# Variants of a minibinder against a heavy metal-responsive transcriptional regulator

The target is a heavy metal-responsive transcriptional regulator from the Terrabacteria group.

Target sequence: MRIGELARRTDLAPSAVRYYEQLGLLPPPGRTASGYRSYADDTVDRLTFIRSAQAVGLTLAEVGQVLGVRDAGEAPCRVVTELIDRRHAEVRARIAELQALERELAQLQKRAARLQARDCDPSGICHVIPKLAHVPSAPSAR

Starting binder sequence: PLMSPREAGYRFFQILEAAEHPDDLDVFDAAFEQARREAGADPDDDEFIDDMFDAYYEFKKAAQ

Structure prediction before any mutation:
Amino acid sequence: MRIGELARRTDLAPSAVRYYEQLGLLPPPGRTASGYRSYADDTVDRLTFIRSAQAVGLTLAEVGQVLGVRDAGEAPCRVVTELIDRRHAEVRARIAELQALERELAQLQKRAARLQARDCDPSGICHVIPKLAHVPSAPSAR
Amino acid sequence: PLMSPREAGYRFFQILEAAEHPDDLDVFDAAFEQARREAGADPDDDEFIDDMFDAYYEFKKAAQ
């Protein structure tokens, strides 16, 4: 099929299809007599898999790893399970970080509730946020 | 169209070279769409789109 039909069937922009092809996540397409790309029908399922894997947080490198195992004729269940377990652990660690931040903000809210309006100096000092005892070097430009 | 596929592919390359995150798919898609619209190319012209991408990757390879 041509790139326009493939894009429509997968709900992707044509640029997204070519982006995945350039990364090596799609097999090289066939060519028409005029030299234009013609994608196999099974490319739809492959693109659907790539989108689903990214939606659960796998990187494109990890997606490539899973596809490589499948392309070698092996069931990728062990590789997928290991990648999902790693992603799950990363998400749980982020949840713990956000929960710690939430607790800190709750304490700042209690401090703010005890302050009177005259305790806030609009000229540049806010008594709600405590000063850090040590501040790392100023952030570098990146 | 206002540009050849090769000219539109070079424009696409220029937009991405100026972008902060050219490897991001959303940035890639937006840059392509901008160059296509500037060229006046039909979004359903699969042959123009193929030639435009081929030109982009040729320019990208030459710049490495």

All structures and binding outcomes here are in silico predictions rather than measurements.

## 1. Mutant D46Y

D46Y is predicted to leave affinity lower than that of the parent, meaning the best design so far, here the starting binder. The binder's D46, in helix 3, rests against target R2 and I3 and hydrogen-bonds to the backbone of G4. Tyrosine touches only G4, so the lost contact with R2 may explain the decline. D46 stays.

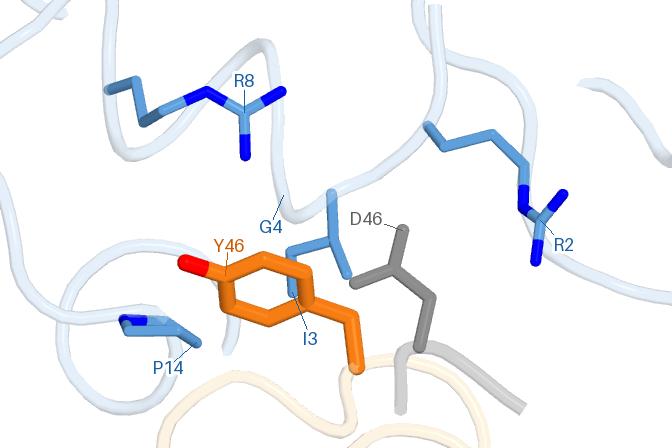
D46Y, with the old side chain in gray, the new one in orange, and target R2, I3, G4, R8 and P14 in blue. These views use one predicted model apiece and draw its polar contacts as dashes; the discussion ignores those that don't recur across predictions.

## 2. Mutant L25P

If L25P is made, the parent is expected to be the better binder by far. L25, in binder helix 2, lies against target A16 and Y19. The mutant cannot be placed reliably on the target, so its contacts are unknown. Proline lacks an amide hydrogen and restricts the backbone, and it may distort the helix as well as remove leucine's nonpolar surface.

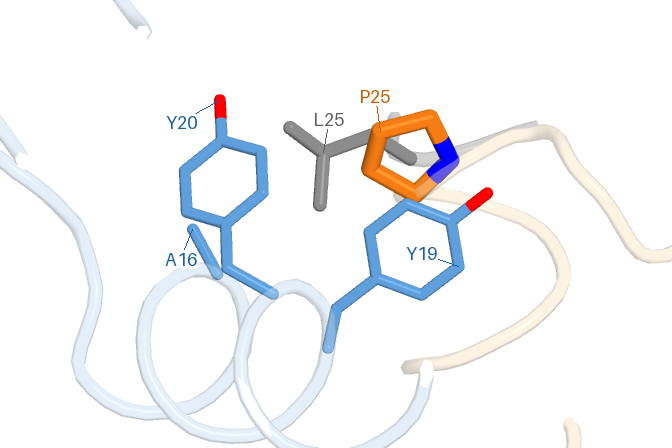
L25P beside target A16, Y19 and Y20.

## 3. Mutant E47D

For the binder carrying E47D, predicted association is strongly favored over the parent. Glutamate at this helix 3 position only leans on target Y36. Aspartate keeps that contact and adds a salt bridge to target R2, while binder D46 gains a backbone hydrogen bond to the same arginine. The charge is unchanged, so the shorter side chain probably positions it better. This mutant becomes the parent.

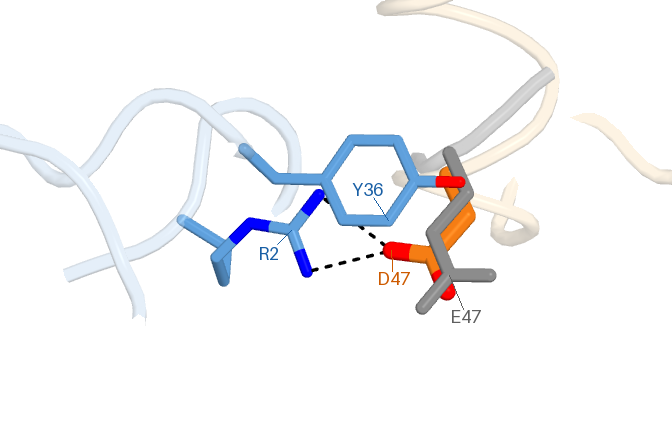
E47D with target R2 and Y36.

## 4. Mutant D47M

It would seem that D47M leaves computed affinity much lower. Methionine still meets target Y36 but cannot pair with R2. Binder D46 takes up a salt bridge to R2 at the expense of its earlier contacts there, and binder D50 leaves Y36. A neighboring acid apparently cannot stand in for D47, which is retained.

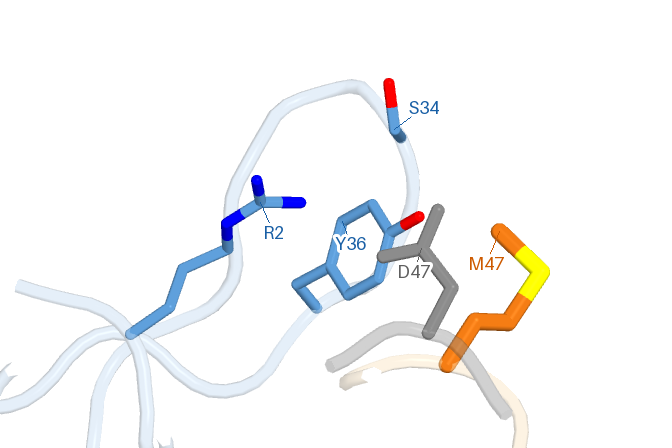
D47M near target R2, S34 and Y36.

## 5. Mutant F12M/F53L

With F12M and F53L together, the parent is predicted to be outperformed. Binder position 12, in helix 1, has no lasting contact with the target before or after. In helix 3, L53 keeps phenylalanine's contacts with target S15 and R18 but gives up P14, which binder F32 and I49 now reach. Binder D29 also meets target A13, while binder D50 loses its hydrogen bond to the backbone of target R37.

The smaller leucine may let its neighbors settle closer, although neither mutation is tested alone. Both are carried forward.

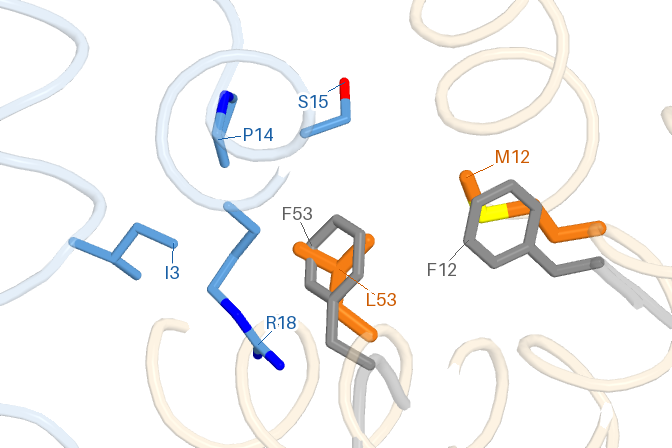
F53L and F12M, with target I3, P14, S15 and R18.

## 6. Mutant L53Y

With L53Y, modelled association is strongly disfavored relative to the new parent. Tyrosine retains target S15 and R18, reaches P14 and hydrogen-bonds to the S15 backbone. Binder D50 gains polar contacts too. In binder helix 2, however, L25 loses target Y20, and D29 loses target A13 and its hydrogen bond to the A16 backbone. The bulky, polar ring seems to make its contacts at that helix's expense.

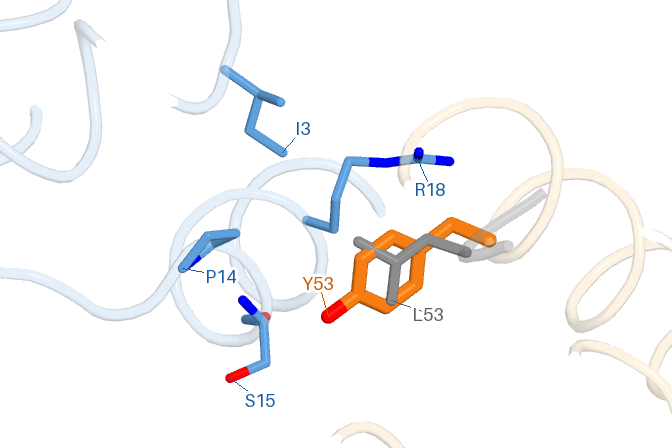
L53Y among target I3, P14, S15 and R18.

## 7. Mutant D50P

D50P appears to lower predicted affinity. In the current parent, D50 forms a salt bridge with target R2 and touches Y36. Proline keeps Y36 and reaches target I3, but the salt bridge is gone, as are several contacts elsewhere. Both the missing charge and strain within helix 3 could contribute.

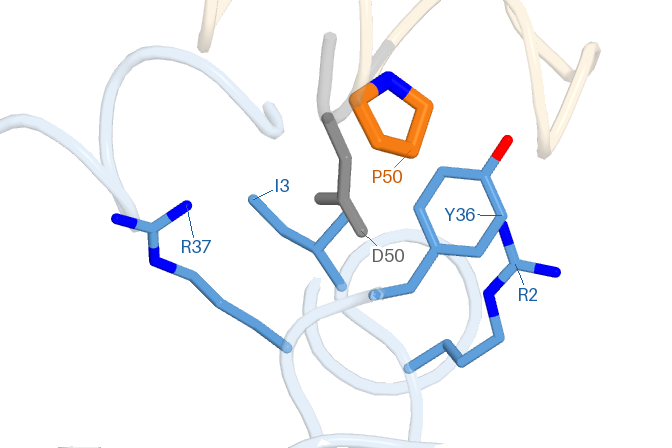
D50P with target R2, I3, Y36 and R37.

## 8. Mutant K61R

If K61R is introduced, the parent is expected to be matched as a binder. Neither side chain engages the target persistently from this spot late in helix 3, and the positive charge is conserved. The parent keeps K61.

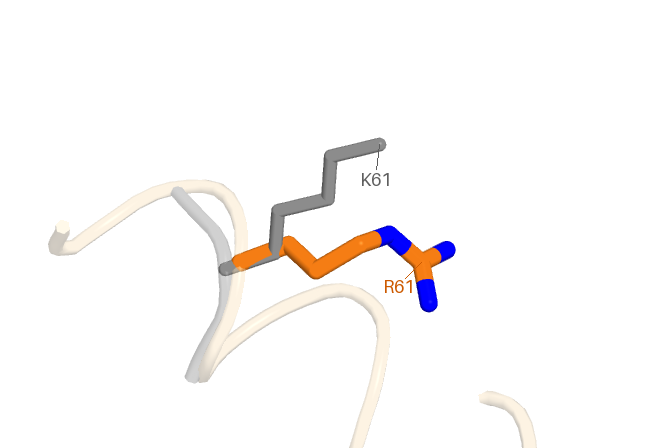
K61R, with no target residue near enough to draw.

## 9. Mutant L25W/D54Q

For the binder carrying L25W and D54Q, computed association is heavily disfavored. Tryptophan keeps target A16 and Y19 but trades Y20 for S15, and binder D29 loses its hydrogen bond to the A16 backbone. Glutamine replaces D54's salt bridges to target R18 and R37 with a hydrogen bond to R37. Crowding at helix 2, lost charge pairing or both may be responsible.

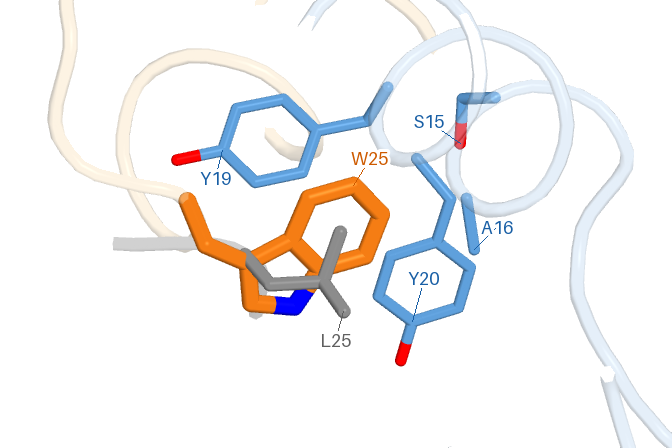
L25W beside target S15, A16, Y19 and Y20.

## 10. Mutant H21D

H21D seems to leave predicted affinity where it was. This binder loop position makes no sustained target contact as histidine or aspartate, suggesting that extra negative charge offers little without a partner. The mutation is not kept.

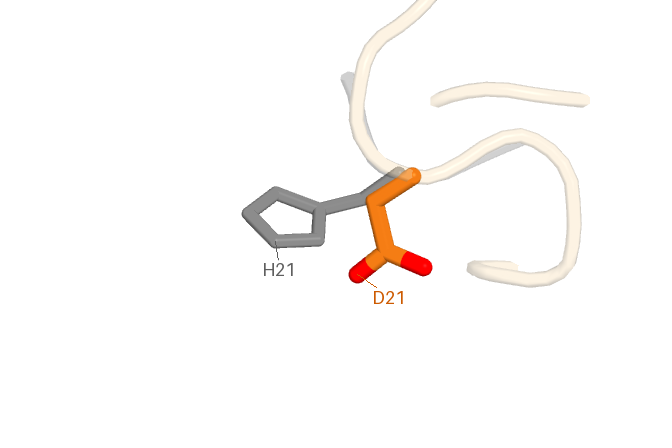
H21D, with no target residue close enough to show.

## 11. Mutant I49T

With I49T in place, the mutant is predicted to match the parent. Binder I49 touches target P14; threonine preserves this and adds target I3, while binder L25 slips away from target Y20. These changes may offset each other. I49 stays.

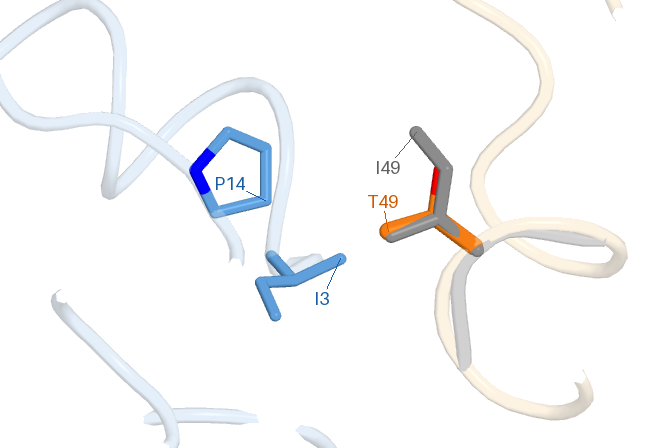
I49T next to target I3 and P14.

## 12. Mutant D47F/L53Y

When the binder carries D47F and L53Y, predicted association is far less favorable than the parent's. No dependable bound arrangement emerges, so new contacts cannot explain the result. Phenylalanine cannot reproduce D47's salt bridge to target R2, and L53Y is already costly alone, making both plausible contributors.

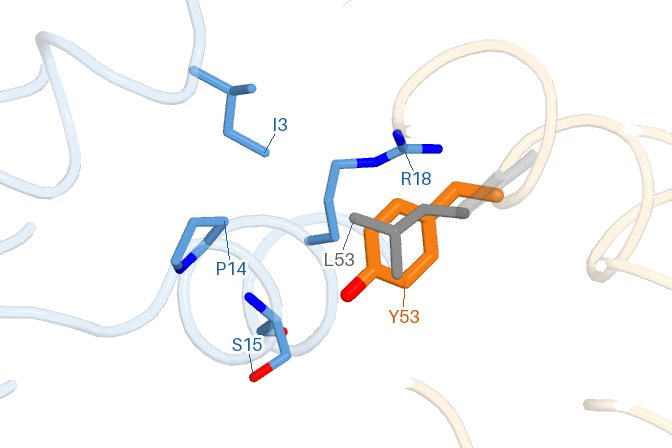
L53Y in the double mutant, with target I3, P14, S15 and R18.

## 13. Mutant D46W

It would seem that D46W leaves modelled affinity about unchanged. Tryptophan gives up target I3 and the hydrogen bond to G4, and binder D44 loses its salt bridge to target R8. Yet W46 lies along target R2, G4 and E5 and keeps the backbone hydrogen bond to R2. Staying on R2 may distinguish it from tyrosine, though the two arise in different parents. The parent keeps D46.

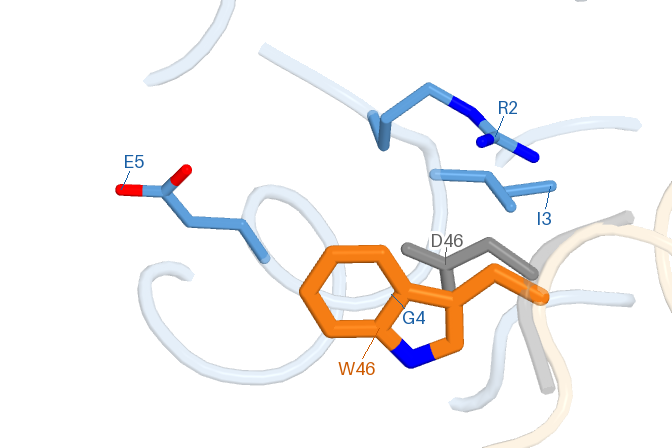
D46W with target R2, I3, G4 and E5.

## 14. Mutant I49Y/D54N

If I49Y and D54N go ahead, the parent is predicted to remain much the better binder. Tyrosine touches target P14 as isoleucine does. Asparagine still reaches target R18 and R37, but through hydrogen bonds instead of salt bridges, and binder D46 loses its hold on target I3 and G4. Neutralizing position 54 is a likely cost, but cannot be separated from the added bulk at 49.

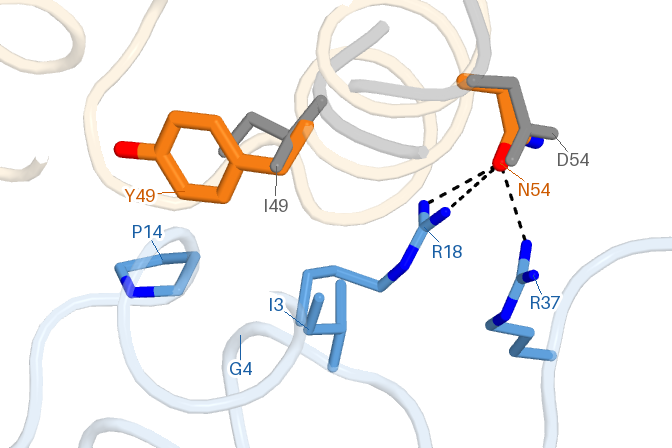
D54N and I49Y with target I3, G4, P14, R18 and R37.

## 15. Mutant D47V/D54Y

For the combination of D47V and D54Y, computed association is strongly disfavored. Valine retains target Y36 without pairing with R2, and tyrosine only grazes target R18 and loses R37. Binder D46 also loses its hydrogen bond to target G4. Removing both acids probably leaves the target's arginines poorly complemented.

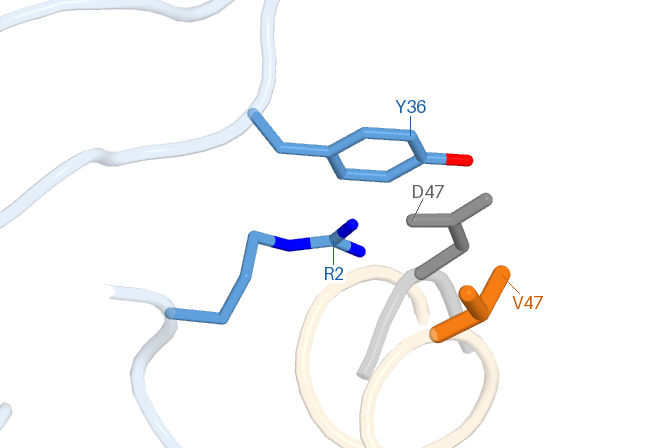
D47V beside target R2 and Y36.

## 16. Mutant L25F

L25F is expected to leave affinity lower. Phenylalanine contacts target A16 and Y19 but misses Y20. Binder D29 loses target A13 and its hydrogen bond to A16, and binder F32 loses target P14. The ring may displace helix 2, a cost that new salt bridges from binder D50 to target R18 and R37 apparently do not repay.

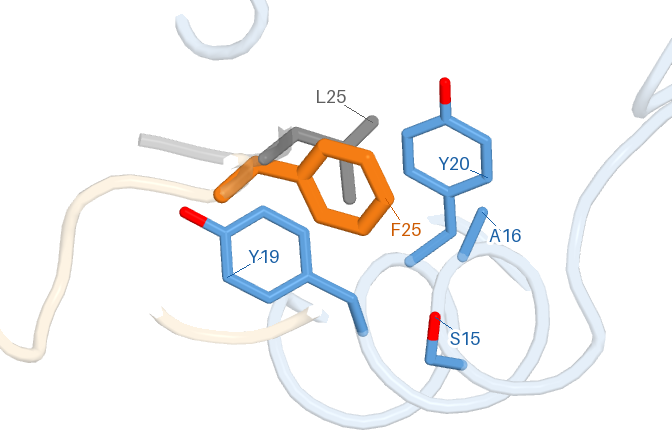
L25F against target S15, A16, Y19 and Y20.

## 17. Mutant D46P/D47L

If D46P and D47L are made, the parent is predicted to bind far better than the mutant. Proline merely brushes target R2 and I3, without D46's hydrogen bonds, and leucine keeps only target Y36. Binder D50 shifts its charge pairing from target R2 to R18 and R37. The combined retreat from R2 probably accounts for the loss.

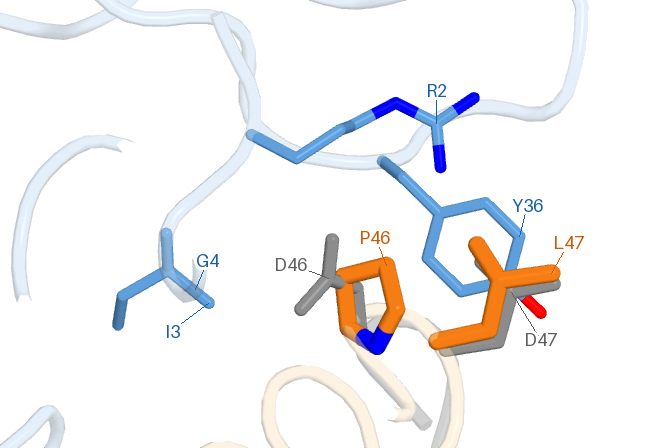
D46P and D47L with target R2, I3, G4 and Y36.

## The final design

The best design is mutant 5, which carries F12M, E47D and F53L. It is predicted to bind far better than the starting binder, and its interface is modelled with confidence.

Final binder sequence: PLMSPREAGYRMFQILEAAEHPDDLDVFDAAFEQARREAGADPDDDDFIDDMLDAYYEFKKAAQ

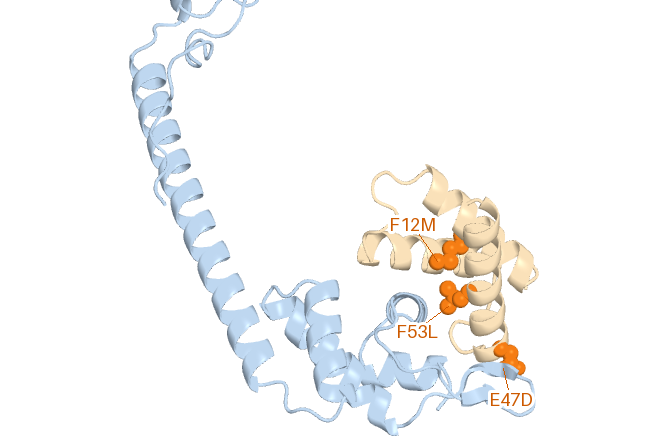
The final complex, with the target in pale blue, the binder in pale orange, and side chains that differ from the start as orange spheres.

## What this target wants from a binder

The predictions favor well-placed acids on binder helix 3, with D47 and D50 facing target R2, and D54 facing target R18 and R37. The case is clearest at 47, where aspartate far surpasses glutamate and methionine. Support for D54 comes only from double mutants.

They also favor moderately sized nonpolar side chains: binder L25 against target A16, Y19 and Y20, and binder L53, introduced together with M12, against target S15 and R18. Binder F28, D29 and F32 complete the surface around target S15, although no mutant tests them.

The binder tolerates H21D, D46W, I49T and K61R without predicted gain. The changes to avoid, according to the predictions, are proline at 25 or 50, aromatic rings at 25, tyrosine at 46 or 53, and loss of the negative charge at 47 or, probably, 54.